# Nanobody variants against a HicB-like antitoxin

The starting design was a 113-residue nanobody modelled against a HicB-like antitoxin domain-containing protein from Pseudomonadota.

Target: MANYIALIHKDADSDYGVSFPDFPGCVSAGPTLDEARAGAEEALALHMEGMLEDGEPIPEPTLLEDVMAVADNRDGVAVLVKAPALDQRSIRVNVTFPEDVLKQIDQFAQQSGYTRSGFLAVAAKHEIEREEKRKARG

Starting nanobody: EVQLVESGGGVVQPGGSLRLSCVASRITYNLSTVAWYRQTPGNQRDWLATIARNGYTQYADSVKGRFTVSRDNAKNTVYLQMNSLRPEDTALYYCRDYYHHYWGQGTLVTVSS

Computed backbone of the complex, before any changes:
């Protein structure tokens, strides 16, 4: 589990804006500081989930000194935001399926708006829960 | 699931302008934070710009000053205004909402004489 620096920005007439130097394009905003900070935790988690699903490596946190060496960053207030625990993040794995089964998986996932991995994760979780309930009764 | 639909791409001469649009596939889904990306064949997607629900924006250095992201919440649409286009801006352009991580088909922008 790692903490990343977020930069909080506010003009007199604006909501709070939050950005992450280690994650270009990861932003949050809110009408209060508490809401913007809470939204930043959610934004970081969602951004990291998207990166992992795309197979992008998660960058190591940049040190405060290096973040603040960039002039544009000095207009913000630095805070630490905790990244989600590793067990809550997507992990890339290699698996093997019979070809006909994989085609069925992909066809159904596409029809339902899932990625292959998204559908598989939901289906597996559902089946595990079903089997645990069956064993508890029997 | 909700997917985002990109439109507005086309062929334009260098120095020209285009405005891309990003909408949700379901009329009842309100866009949240939306980011724009572009991709050329054989390369990873490059992040370009992000706009939060309240209008807070961030831009990649490569497009700052030339591209403007905006949103019209009444129309539930996010836009990417691209000015001073160069041949290197030729790419397939995507938008992505933070709560739904699926990539759409994208909209092709070609900048050539």
């Amino acid at each position: 589990m790692a903490n990343y620096i977020a930069l909080i920005h506010k003009d007199a007439d604006s909501d709070y804006g939050v950005s992450f130097p280690d994650f270009p394009g990861c932003v949050s905003a809110g009408p209060t500081l508490d809401e913007a900070r809470a939204g930043a935790e959610e934004a970081l988690a969602l951004h990291m989930e998207g990166m992992l699903e795309d197979g992008e490596p998660i960058p190591e946190p940049t040190l405060l000194e290096d973040v603040m060496a960039v002039a544009d960053n000095r207009d913000g207030v630095a805070v630490l935001v905790k990244a989600p625990a590793l067990d809550q993040r997507s992990i890339r794995v290699n698996v093997t399926f019979p070809e006909d089964v994989l085609k069925q998986i992909d066809q159904f996932a596409q029809q339902s708006g899932y990625t292959r991995s998204g559908f598989l994760a939901v289906a597996a979780k559902h089946e595990i829960e079903r089997e645990e309930k069956r064993k508890a009764r029997g | 699931e909700v997917q985002l639909v990109e439109s507005g791409g086309g062929v334009v001469q260098p120095g020209g302008s285009l405005r891309l649009s990003c909408v949700a596939s379901r009329i009842t889904y309100n866009l949240s934070t939306v980011a724009w990306y572009r991709q050329t064949p054989g390369n990873q997607r490059d992040w370009l710009a992000t706009i939060a629900r309240n209008g807070y924006t961030q831009y990649a250095d490569s497009v700052k000053g030339r591209f403007t992201v905006s949103r019209d919440n009444a129309k539930n649409t996010v836009y990417l205004q691209m000015n001073s286009l160069r041949p290197e801006d030729t790419a397939l352009y995507y938008c992505r909402d933070y709560y739904h991580h699926y990539w759409g088909q994208g909209t092709l922008v070609t900048v050539s004489s």

Numbering is sequential along each chain and follows no antibody scheme. All structures and outcomes came from computational prediction, so real binding may differ.

CDR2 lay against the target's strands, with binder T50, Y56 and Q58 around target V27. Framework W47 covered target loop residues P24 and G25, and binder K64 paired with target D72. CDR3 reached a helical, acid-rich stretch of the target from E42 to D54. Each variant was compared with the parent sequence, meaning the best design up to that point.

## 1. Y56R

In CDR2, Y56 rested against target strand residues G17 and V27. Its replacement by arginine was predicted to impair binding. No reliable pose emerged, perhaps because a flexible, charged chain covered this nonpolar patch less well than a ring.

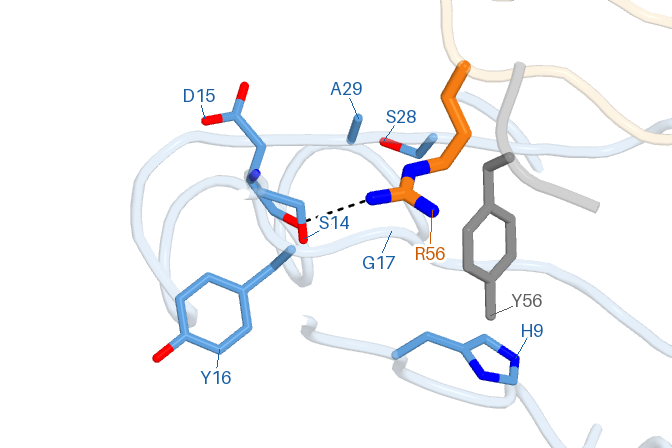
Y56R near target G17 and A29, with the old side chain gray, the new one orange and target residues blue. Each close-up shows one of several predicted models, with close polar atoms joined by dashes; a bond that most other predictions lack is treated as absent in the text.

## 2. Y56V, R96A and Y102F

Y56 touched target G17 and V27, while in CDR3, R96 formed a salt bridge with target D54 and Y102 had no consistent partner. The variant was predicted to bind more weakly and could not be placed with confidence. Losing the ring at 56 or the salt bridge may have contributed.

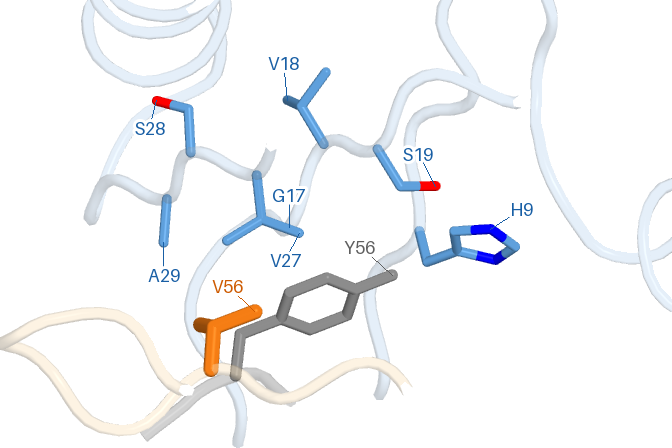
Y56V beside target G17, V27 and A29.

## 3. Y56G and Y98R

Y56 lay on the target's strands, and Y98 in CDR3 contacted target C26 and A43 while hydrogen-bonding to target H47 and the G25 and C26 backbone. The predicted effect was negative. The pose was uncertain, and neither replacement could be blamed alone.

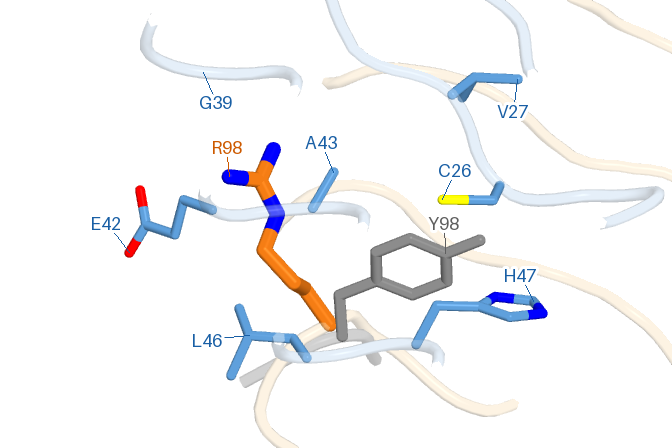
Y98R overlaid on the parent pose, near target C26, A43 and H47.

## 4. T50G, N54Y and Y56E

Within CDR2, T50 hydrogen-bonded to the target G25 backbone, N54 bonded to target D15, and Y56 covered target G17 and V27. Together, the replacements were expected to hurt. No dependable pose remained; possibly glycine removed useful packing, or glutamate sat poorly near acidic target D15.

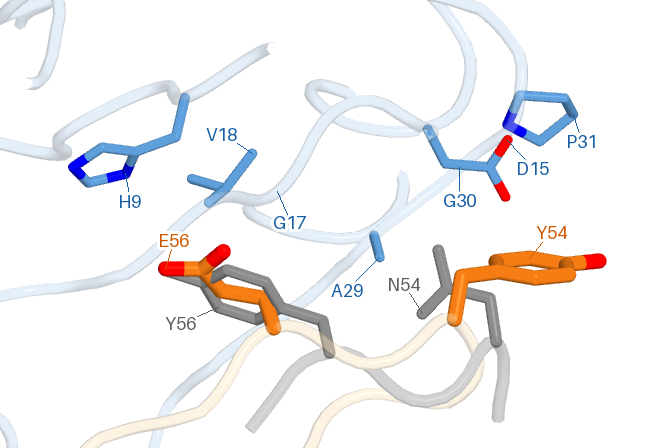
Y56E and N54Y near target D15, G17 and A29.

## 5. Y99N

Y99 in CDR3 leaned on target E42 and L46 and hydrogen-bonded to E42. With asparagine, predicted binding was about the same, and the parent sequence was kept. N99 only grazed target L46. Elsewhere, binder H101 gained contact with target E53, and binder K64 lost its salt bridge. The ring appeared dispensable here.

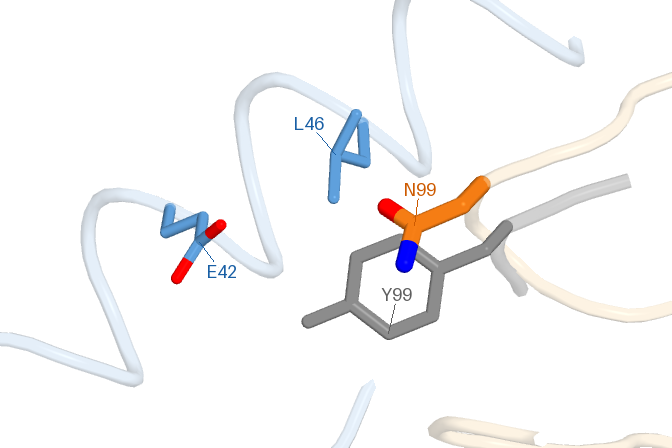
Y99N beside target E42 and L46.

## 6. Y99Q

Glutamine replaced the same tyrosine beside target E42 and L46. The predicted effect was neutral, so Y99 stayed. Q99 found no lasting partner, while binder H101 again reached target E53, which may have offset the loss.

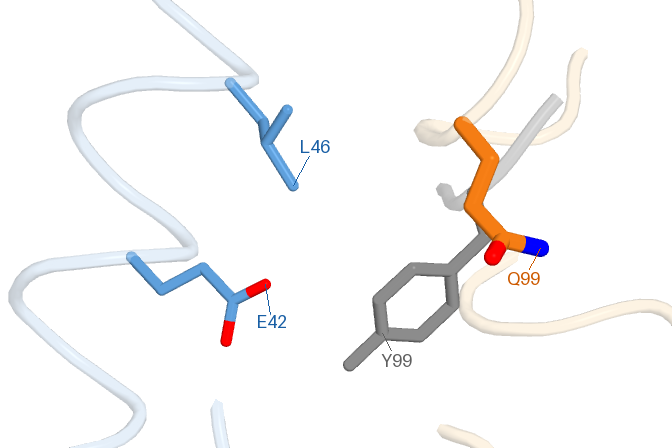
Y99Q beside target E42 and L46.

## 7. R96H, H101L and Y102S

In CDR3, R96 paired with target D54, H101 touched target E49, and Y102 made no regular contact. This combination was predicted to impair binding and left the placement unresolved. Loss of the salt bridge was one possible cause, though it was not isolated.

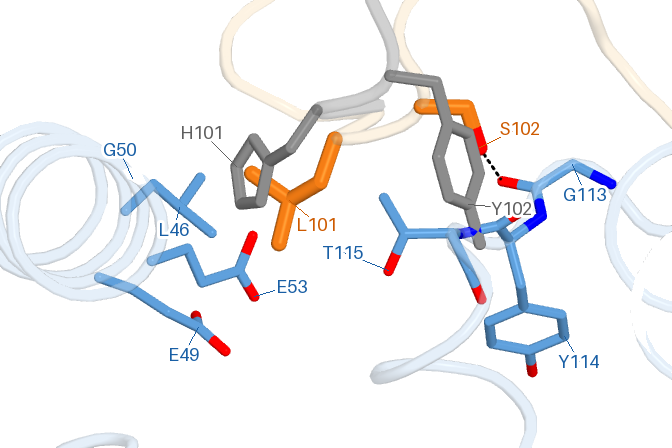
H101L and Y102S near target E49, E53 and Y114.

## 8. T33D

T33 in CDR1 only brushed target V27. Aspartate there was expected to hurt. The complex had no trustworthy pose, but a charge beside a nonpolar valine, facing a generally acidic site, was plausibly unfavorable.

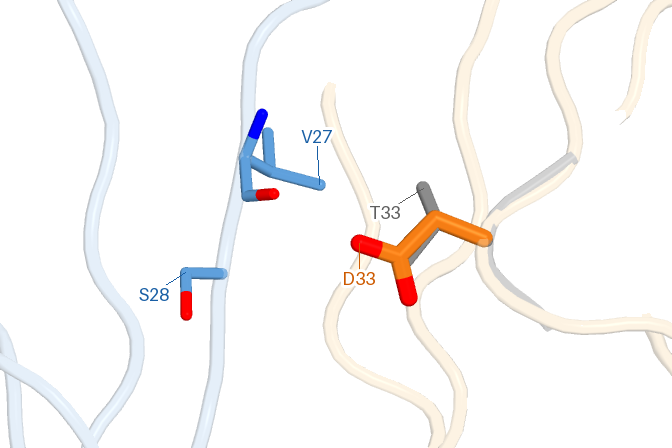
T33D overlaid on the parent pose, near target V27 and S28.

## 9. R96G and Y98L

R96 bridged to target D54, and Y98 hydrogen-bonded to target G25, C26 and H47. The variant was predicted to bind more weakly, with no clear pose. Neither new side chain could form such polar interactions, which may explain the result.

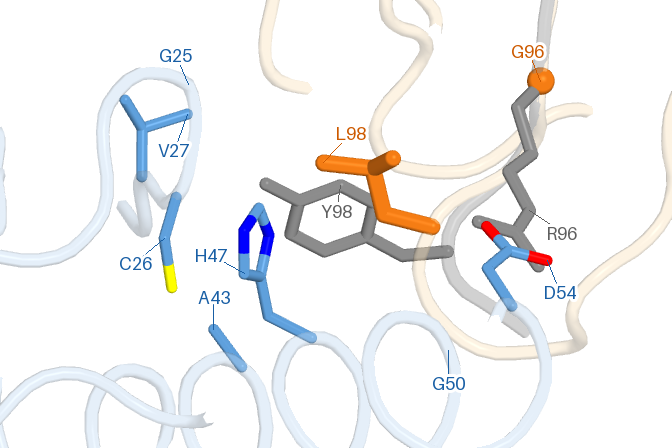
Y98L and R96G overlaid on the parent pose, near target C26, H47 and D54.

## 10. Y98K

Lysine replaced the tyrosine that touched target A43 and bonded to target G25, C26 and H47. The variant was predicted to bind more tightly and became the parent sequence. K98 formed a salt bridge with target E42 and lay along target A43 and L46. Lysine probably suited this spot because its hydrocarbon stem could cover nonpolar helix residues while its charged tip reached the acid.

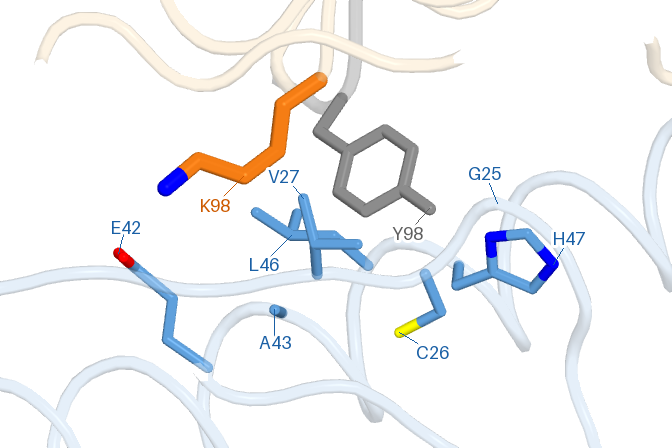
Y98K among target E42, A43, L46 and H47.

## 11. H101N

In the new parent sequence, H101 contacted target E49, G50 and E53, hydrogen-bonding to E53 and the target L46 backbone. Asparagine was predicted to impair binding severely. No reliable pose was found; in this setting, the smaller amide may have been unable to span the same helix contacts.

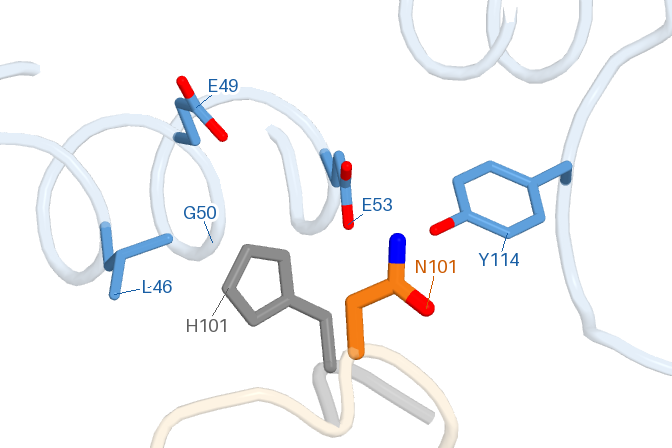
H101N overlaid on the parent pose, near target L46, E49, G50 and E53.

## 12. Y99F and Y102R

Y99 touched target L46 and hydrogen-bonded to target E42, whereas Y102 lacked a stable partner. The predicted effect was strongly negative, and the pose became uncertain. Earlier tolerance at binder position 99 cast suspicion on Y102R, but the parent sequence had since changed, and the contacts did not settle the cause.

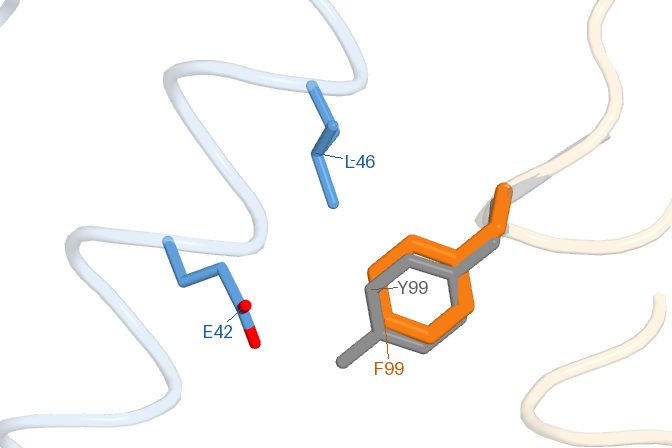
Y99F overlaid on the parent pose, beside target E42 and L46.

## 13. A52L, Q58F and K98R

In CDR2, A52 skimmed target V27 and A29, and Q58 touched target V27 and bonded to the target G25 backbone. K98 paired with target E42. These replacements were predicted to improve binding, and all were carried forward.

The pose shifted. L52 met target S28 and A29, and F58 covered target G17, V27 and S28. R98 retained contact with target A43 and L46 but exchanged the salt bridge for a hydrogen bond to the target V27 backbone. Binder Y56 gained contact with target A29 and D15, including a bond to the D15 backbone, while binder T50 and N54 lost their hydrogen bonds. Fuller nonpolar coverage of the strands may have helped, although no replacement was tested alone.

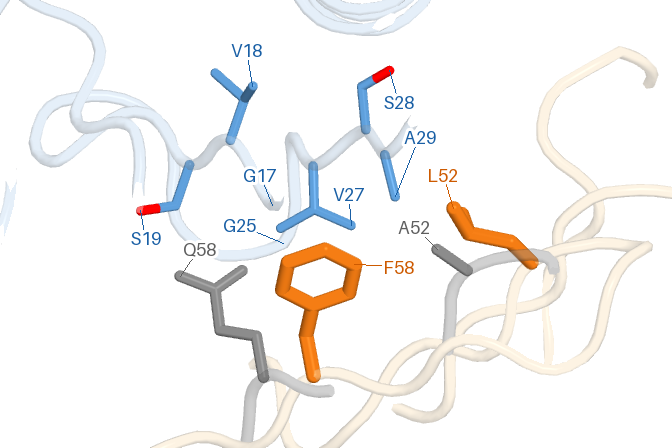
Q58F and A52L near target G17, V27, S28 and A29.

## 14. R26E and R98G

Binder R26 in CDR1 had no persistent contact, while R98 linked the target V27 backbone with target A43 and L46. The variant was predicted to bind far more weakly and had no settled placement. Removing the side chain at 98 seemed the likelier cause, though the charge reversal could also have mattered.

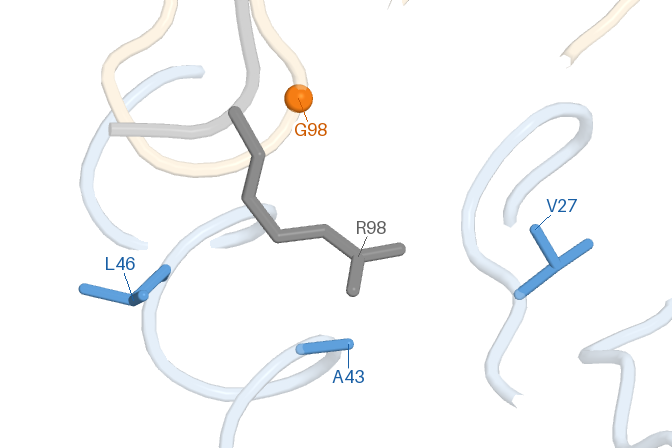
R98G near target V27, A43 and L46.

## 15. H100Y and H101N

In CDR3, H100 had no consistent partner, and H101 rested on target G50 and E53. The pair was expected to help and entered the parent sequence.

The pose moved again. Y100 reached target T115 and R116 and hydrogen-bonded to the target D106 backbone. N101 sat against target G50, bonding to its backbone and to target D54, while binder R96 lost its salt bridge. H101N alone had been strongly unfavorable in variant 11, so its fit probably depended on the neighboring tyrosine, the intervening replacements or the altered pose.

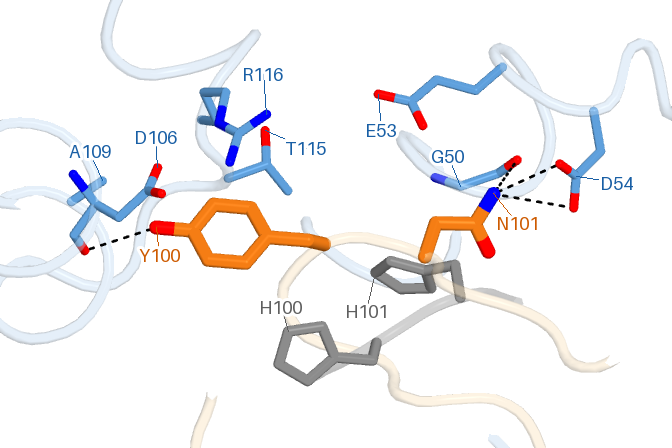
H101N and H100Y near target G50, D54, D106, T115 and R116.

## 16. R98Y and Y99G

R98 engaged target V27, A43 and L46, and Y99 now touched target L46 and G113. The predicted effect was strongly negative, and the parent sequence was retained. Y98 recovered hydrogen bonds to target H47 and the G25 backbone, but G99 held no contact. Both positions lost touch with target L46, which may have outweighed the restored bonds.

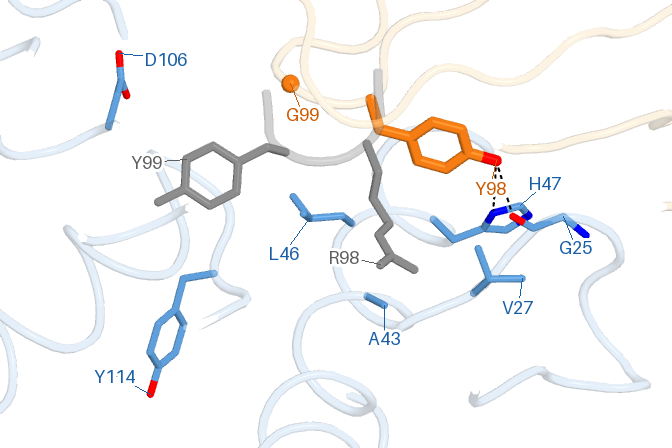
R98Y and Y99G near target G25, V27, L46 and H47.

## The final design and what the predictions favored

Variant 15 was the best overall and was predicted to bind far more tightly than the starting design, with a confidently modelled interface. It carried A52L, Q58F, Y98R, H100Y and H101N.

Final nanobody: EVQLVESGGGVVQPGGSLRLSCVASRITYNLSTVAWYRQTPGNQRDWLATILRNGYTFYADSVKGRFTVSRDNAKNTVYLQMNSLRPEDTALYYCRDRYYNYWGQGTLVTVSS

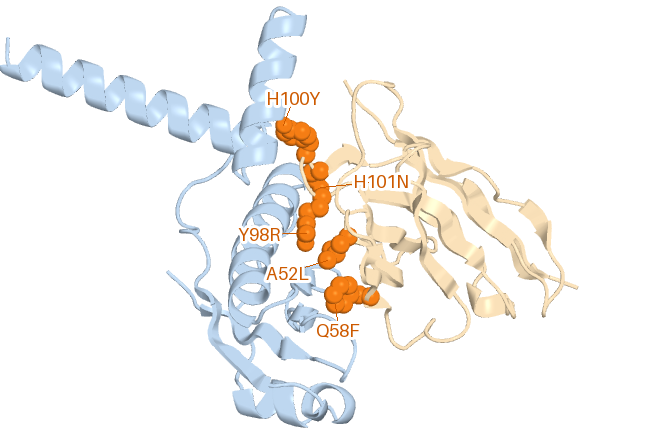
The final complex, with the target pale blue, the binder pale orange and side chains that differ from the start as orange spheres.

Over the target's strands, the predictions favored nonpolar and aromatic side chains at binder L52, Y56 and F58, alongside T50 on target V27 and framework W47 on the adjoining loop. At binder position 98, they favored lysine or arginine, with a long stem against target A43 and L46 and a tip able to reach an acid or the backbone. Binder Y100 and N101, as a pair, supplied a ring near target T115 and R116 and a compact amide at target G50 and D54. Framework R45 and W103 added polar contacts with target E56 and D54, respectively, although binder D61 sat near the like charge of target D72.

The predictions disfavored aspartate at binder position 33 and every variant replacing Y56, R96 or Y102, though the last two were never changed alone. Combinations placing glycine or leucine at 98 also fared poorly. Position 99 tolerated amides in the starting design, but the contrasting results with N101 suggested rechecking such preferences whenever neighbors or the pose change.